# Side-chain substitutions in a minibinder against a Chitinophagaceae FkbM methyltransferase domain protein

The starting design is a 68-residue minibinder whose two helices, joined by a loop, lie against a methyltransferase FkbM domain-containing protein from Chitinophagaceae. All structures and outcomes described here are model predictions, untested by experiment.

Target sequence: MSLKVKRIMRKLKSFIPMMKGLGTVSFSQFGEDIIMLKMLDRYNVTDISYFDIGANDPIAGSNTYNFYTRGYTGILIEPNLALCNKIKSVRPNDKCLNFGISSGNQKEADYFMFSDEQSGMNTFSEEEANRYEKEGFPIKQKIKMPLKDINEVLAENFTKPPTIISLDVEGLDEMILEKMDLEKFPALLICVETVIFNKDKEFVKRKSIIDLLASKGYFIYADTHVNTIFCSRKLFDKLIA

Starting binder sequence: SLERAEQHQRRFINLSRRMYREVKEDMESPDDDEPLTEEDKKYIDKEVRKTFKEMAEINREQVLEELQ

Structure prediction before any mutation:
Amino acid sequence: MSLKVKRIMRKLKSFIPMMKGLGTVSFSQFGEDIIMLKMLDRYNVTDISYFDIGANDPIAGSNTYNFYTRGYTGILIEPNLALCNKIKSVRPNDKCLNFGISSGNQKEADYFMFSDEQSGMNTFSEEEANRYEKEGFPIKQKIKMPLKDINEVLAENFTKPPTIISLDVEGLDEMILEKMDLEKFPALLICVETVIFNKDKEFVKRKSIIDLLASKGYFIYADTHVNTIFCSRKLFDKLIA
Amino acid sequence: SLERAEQHQRRFINLSRRMYREVKEDMESPDDDEPLTEEDKKYIDKEVRKTFKEMAEINREQVLEELQ
Repeated sequence: MSLKVKRIMRKLKSFIPMMKGLGTVSFSQFGEDIIMLKMLDRYNVTDISYFDIGANDPIAGSNTYNFYTRGYTGILIEPNLALCNKIKSVRPNDKCLNFGISSGNQKEADYFMFSDEQSGMNTFSEEEANRYEKEGFPIKQKIKMPLKDINEVLAENFTKPPTIISLDVEGLDEMILEKMDLEKFPALLICVETVIFNKDKEFVKRKSIIDLLASKGYFIYADTHVNTIFCSRKLFDKLIA
Repeated sequence: SLERAEQHQRRFINLSRRMYREVKEDMESPDDDEPLTEEDKKYIDKEVRKTFKEMAEINREQVLEELQ
């Protein structure tokens, strides 16, 4: 039996334990999807929806694809049209919105795009785009991208708050979280990048995001080094009561 | 409950579609792997059908359990 046939058989056989719930393949960067799945299962949360802001690839590195494979659905935001079209093809039961999220009152901004292989580096931040270019990653395109207010998007697309918010908008996460009305739209779980790489090549945690979400009633449920999963104290207390 | 039964059916449909897509992509891979023989393709097709039938049986059991 060739190595190619063996790899195909190994993949095929993994679908049986997945059907039985005996093990879970992770699609997220560091197992964030599994942590969230296990938490929701442990506390019998069954009405699950997700809001995936900066979705990028529909499968690779996705915090929400694992939920999609289980029959849940949600709303994805992806400014890159090619990625948004890929999402619609791979995840047809999800809704993908092809715009950016405003950090202010702007209705559009420059969106700096890199190669397809470097699409995770795409950003609205000119400073970050220039830094990447200095590091040897040329900017391929600069386009005008429409922007929407985060609370308008929540109001227009969710009849009840999403269970999970995954936020990964390069350089803008904190400003979006600050604007987000989590009293009106209290997600149970928020997954956001909290690591930064300082000039001494050490990973430190972004205290400002941690403090911001604490002030909005969210505690740290888990930390995967790069990302932190925050949980609503109010909603969690109802689950464990 | 009916809601949980419907969730199992959606999960089965999505996992089945994923299985067929991923196997097809692996079979058609442009990597340096040697081409599949006709015997290999026949074997893979047989095992895909077997796996789908087993997945369908698991789904049926899960749905029936939720409806009791």

Both binder helices rest on the target's helical N-terminal region, covering Ile8, Leu12, Phe15 and Met19. The binder's first helix also reaches target Phe27 and the stretch from Tyr68 to Tyr72. Each mutant of the binder is compared with the baseline, the best design up to that point.

1. In R18K+M19R+M55S, the original Arg18 lies against target Phe15, Met18, Phe27 and Tyr65, binder Met19 against target Leu12 and Phe15, and Met55 against target Phe15 and Met19. Predicted affinity is lower, and the starting design remains the baseline. Lys18 keeps only Phe27, Ser55 only Phe15, and Arg19 leaves Leu12 while hydrogen bonding to target Ser14 and the Lys11 backbone. The new polar bonds probably do not repay the lost hydrophobic packing.

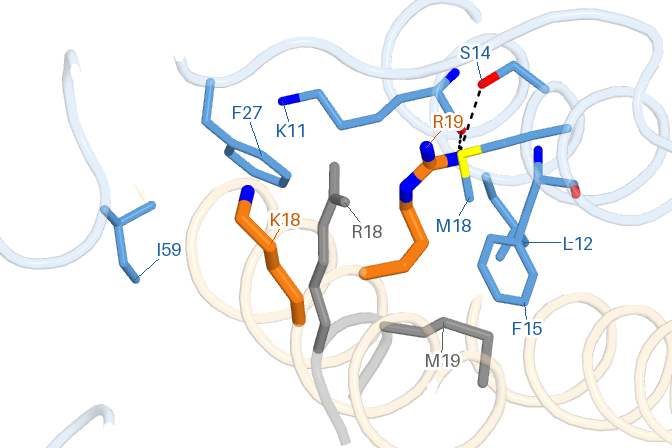
Binder substitutions M19R and R18K near target Lys11, Ser14, Phe15 and Phe27, with old side chains in gray, new ones in orange and target residues in blue. The close-ups each come from a single predicted structure, whose polar contacts are dashed; a bond that most other predictions lack is treated as absent in the text.

2. D33Y+E54I replaces loop residue Asp33, which has no stable contact, and Glu54, which rests on target Ile16. Predicted binding is unchanged, so neither substitution is kept. Tyr33 finds no partner and Ile54 meets the same Ile16, suggesting that the added hydrophobicity buries little new surface.

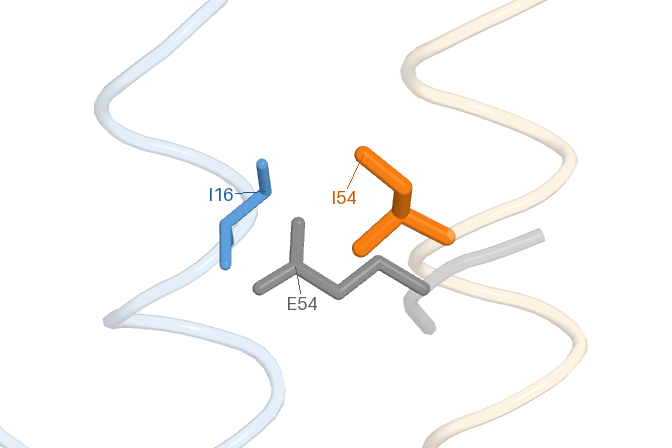
E54I beside target Ile16.

3. L15S+S29E alters Leu15, which packs against target Met19, and Ser29, which grazes target Lys4. Predicted affinity is about the same, and the baseline stands. Ser15 only brushes target Phe15 and Met19, while Glu29 forms a backbone hydrogen bond with Lys4. Either the leucine contributes little or gains elsewhere offset its loss.

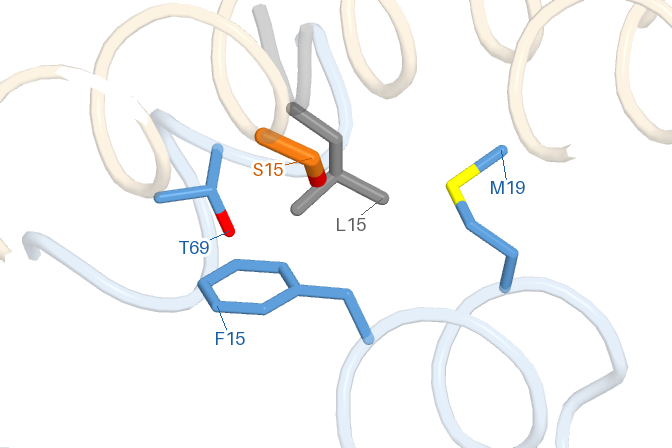
L15S with target Phe15, Met19 and Thr69.

4. N14Y+E22R+Q62K removes the hydrogen bonds from Asn14 and Gln62 to the backbones of target Tyr68 and Met19, respectively, and replaces Glu22 beside target Lys11. The mutant is a comparable predicted binder and is set aside. Tyr14 packs against target Phe27, Tyr65 and Thr69, and Lys62 against target Lys20, but Arg22 brings positive charge close to Lys11. Gains and losses may cancel.

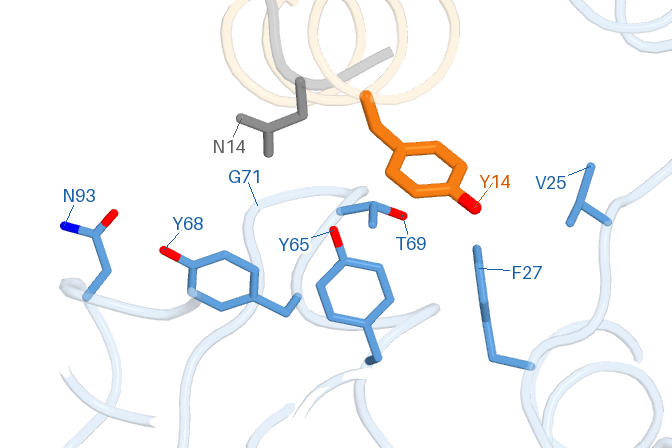
N14Y among target Phe27, Tyr65, Tyr68 and Thr69.

5. R10M+Y43F concerns Arg10, hydrogen bonded to the target Gly71 backbone, and Tyr43, which covers target Met1, Val5 and Met9. Predicted binding is unchanged, as is the baseline. Met10 scarcely reaches target Thr69, and Phe43 keeps the tyrosine's partners. Both the arginine's bond and the tyrosine's hydroxyl appear dispensable.

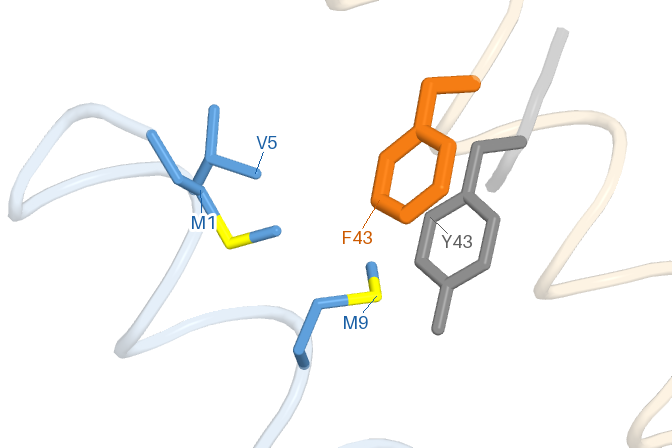
Y43F against target Met1, Val5 and Met9.

6. R11Y+R18Y+Y43F combines the same substitution at Tyr43 with two in the first helix. Arg11 hydrogen bonds to the backbones of target Met18 and Met19 but lies near the like-charged target Arg70, while Arg18 occupies the patch around target Phe15 and Phe27. The mutant is expected to be a much stronger binder and becomes the baseline. Tyr11 packs against target Met19, Thr69 and Arg70, with a main-chain hydrogen bond to Thr69, and Tyr18 meets target Phe15, Phe27 and Ile59. Phe43 keeps its contacts and made no evident difference in mutant 5. The gain therefore probably comes from aromatic packing and relieved repulsion, although the two tyrosines' shares cannot be separated.

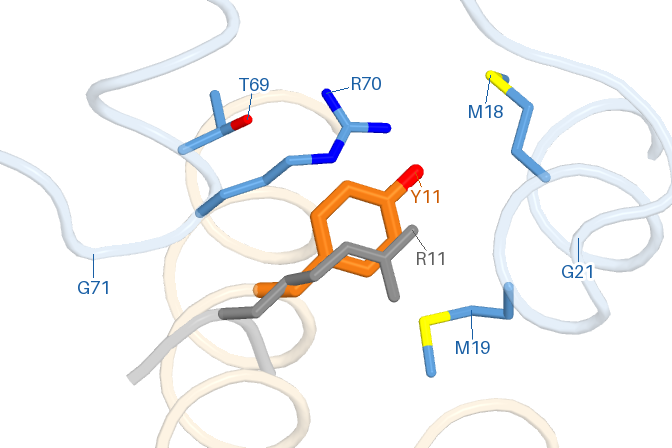
R11Y with target Met18, Met19, Thr69 and Arg70.

7. I58L+Q62R changes Ile58, which touches target Met19 and Lys20, and Gln62, bonded to that methionine's backbone. Predicted affinity holds level, and mutant 6 remains the baseline. Leu58 retains only Lys20 and Arg62 has no lasting contact, so this end of the second helix seems to tolerate some loss.

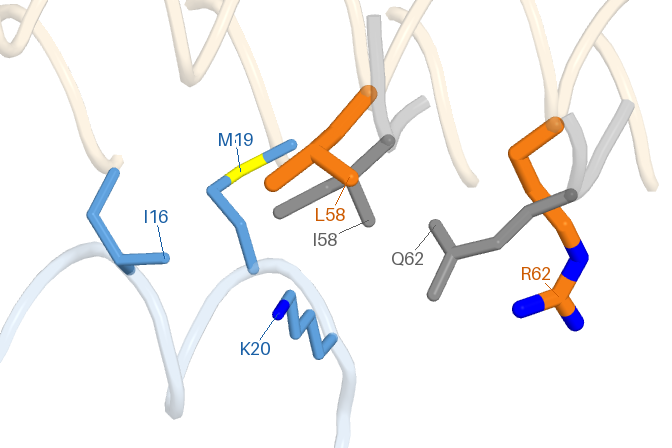
I58L and Q62R near target Ile16, Met19 and Lys20.

8. Y11M+M55V replaces Tyr11, set among target Met19, Thr69 and Arg70, and Met55, on target Phe15 and Met19. This is a poorer predicted binder and is discarded. Met11 keeps only Arg70, whereas Val55 holds the former contacts and adds target Ile16; binder Tyr18 also loses target Phe15. Removal of the ring at position 11 is a plausible cause, but the valine may share responsibility.

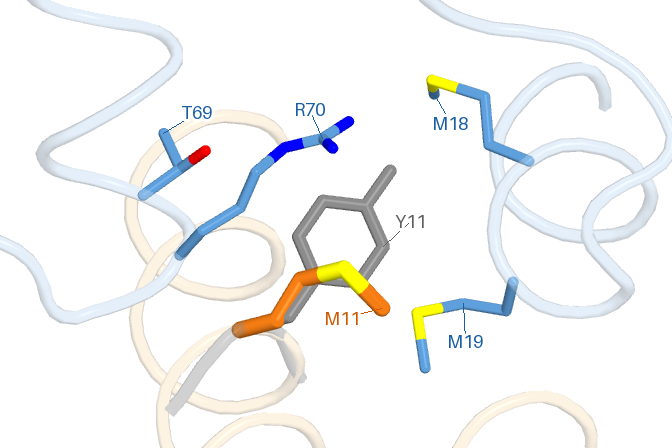
Y11M with target Met18, Met19, Thr69 and Arg70.

9. T51V+K53D changes Thr51, which sits on target Leu12 and Ile16, and Lys53, which has no steady partner. Predicted binding is improved, and both substitutions enter the baseline. Val51 has the same neighbours, and exchanging a hydroxyl for a methyl group should suit them. Asp53 makes no stable contact, though a more negative binder might favor this lysine- and arginine-rich region of the target. Neither effect is isolated.

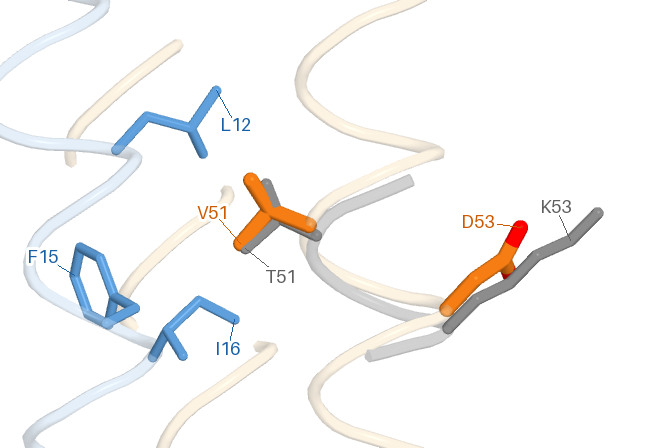
T51V and K53D, shown with target Leu12, Phe15 and Ile16.

10. E54L+I58F acts on Glu54, against target Ile16, and Ile58, against target Met19 and Lys20. Predicted affinity is lower, so mutant 9 stays the baseline. Leu54 hardly meets Ile16, Phe58 keeps the isoleucine's partners, and binder Met55 loses target Phe15. Since Ile54 and Leu58 were tolerated earlier, the bulkier ring may be disturbing nearby packing.

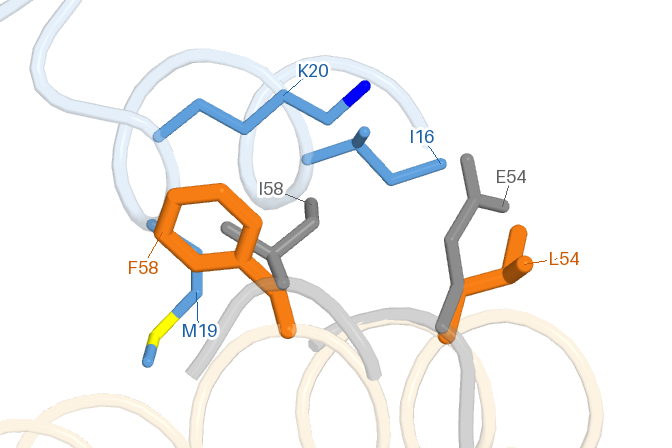
I58F and E54L beside target Ile16, Met19 and Lys20.

11. R21D+M55F replaces Arg21, which in this baseline lies on target Ile59 and Val90, and Met55, on target Phe15 and Met19. The mutant is expected to be a far weaker binder and is dropped. Asp21 loses its hold on the target. Phe55 adds target Ile16, but binder Tyr11 loses target Met19, and binder Gln7 and Asn14 lose hydrogen bonds. The short aspartate, a ring that displaces the first helix, or both could be responsible.

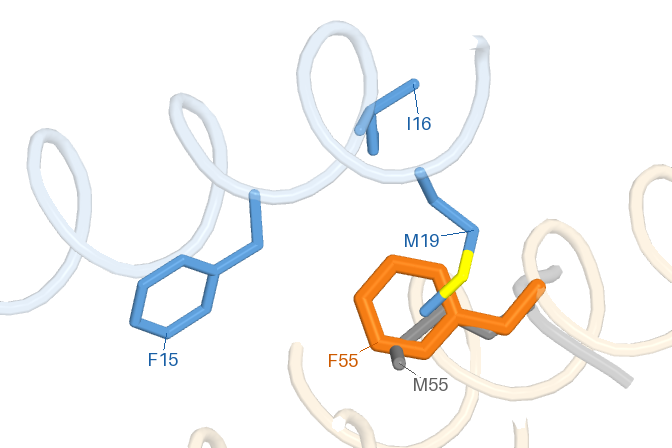
M55F with target Phe15, Ile16 and Met19.

12. V23I+K46R changes Val23, in marginal contact with target Ile8 and Leu12, and Lys46, which has no persistent contact. Predicted binding is essentially unchanged, and neither is retained. Ile23 packs against target Ile8, Lys11 and Leu12, while Arg46 stays free. Binder Met27 loses its backbone bond to target Lys4, perhaps offsetting the added packing.

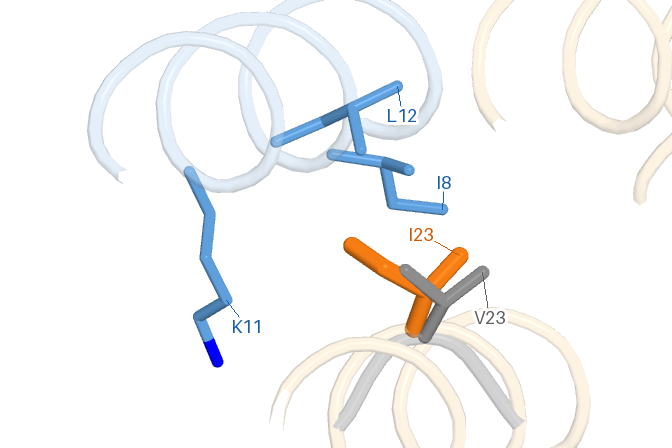
V23I with target Ile8, Lys11 and Leu12.

13. Q7R+E25K replaces Gln7, here hydrogen bonded to target Tyr72, and Glu25, which has no regular partner. Predicted affinity is similar, leaving the baseline in place. Arg7 packs against Tyr72, Lys25 stays unengaged, and binder Asp32 loses a salt bridge to target Lys4. The added positive charge could be masking a local gain.

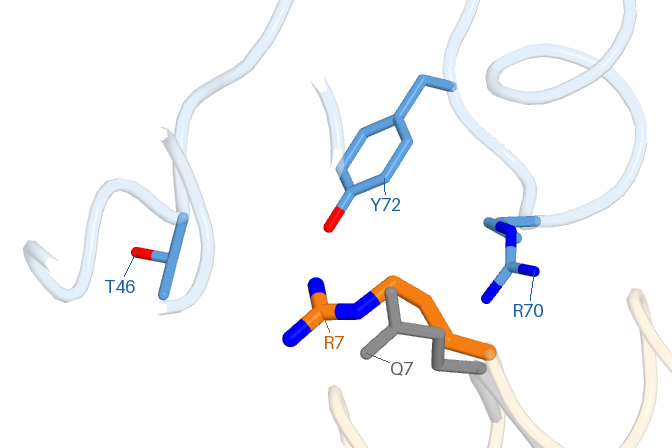
Q7R near target Thr46, Arg70 and Tyr72.

14. R10K+R21K shortens Arg10, bonded to the target Gly71 backbone, and Arg21, on target Ile59 and Val90. The mutant is an equivalent predicted binder and is not adopted. Lys10 touches Gly71 without the hydrogen bond, and Lys21 keeps Ile59. Neither site appears to require arginine specifically.

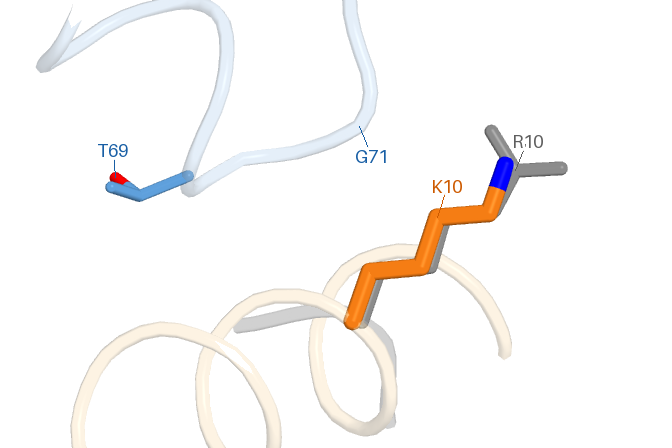
R10K beside target Thr69 and Gly71.

15. Q7R+R10A alters Gln7, bonded to target Tyr72, together with Arg10, bonded to the target Gly71 backbone. Predicted affinity is higher, and this mutant becomes the baseline. Arg7 takes over the Gly71 bond and also packs against Tyr72, while Ala10 only skims the surface. Arg7 brought no gain in mutant 13, where Arg10 was present, so the alanine may free the site for it.

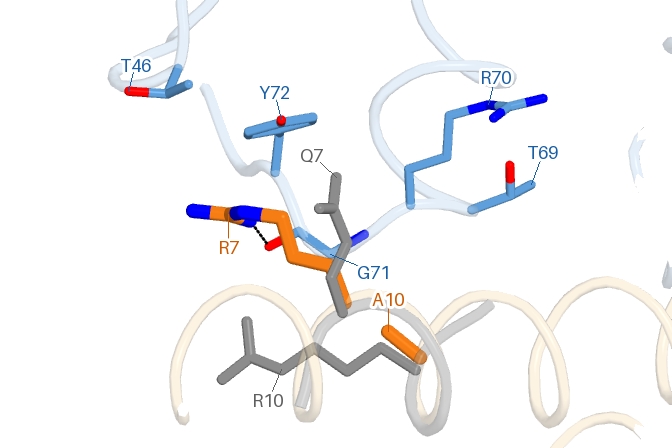
Q7R and R10A with target Thr69, Arg70, Gly71 and Tyr72.

The best design overall is mutant 15, a far better predicted binder than the starting design. It carries Q7R+R10A+R11Y+R18Y+Y43F+T51V+K53D.

Final binder sequence: SLERAERHQAYFINLSRYMYREVKEDMESPDDDEPLTEEDKKFIDKEVRKVFDEMAEINREQVLEELQ

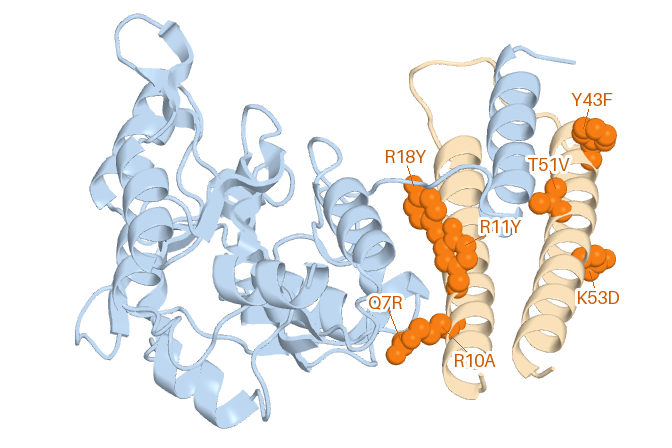
The final complex, with the target in pale blue, the binder in pale orange and side chains that differ from the start as orange spheres.

The predictions favor nonpolar coverage of target Leu12, Phe15, Ile16 and Met19, supplied by binder Met19, Val51, Met55 and Ile58. They favor tyrosines at binder positions 11, between target Met19 and Arg70, and 18, against target Phe15, Phe27 and Ile59. A long side chain at position 21 can reach Ile59 as well. At the edge, Arg7 paired with a small residue at position 10 suits target Gly71 and Tyr72, while binder Glu22 and Asp26 complement target Lys11.

The predictions disfavor polar residues in the hydrophobic centre, loss of the ring at position 11, aspartate at 21 and phenylalanine at 58, and every mutant replacing Met55 is a poorer predicted binder. These cautions all come from combined substitutions, so the cost of each alone remains uncertain.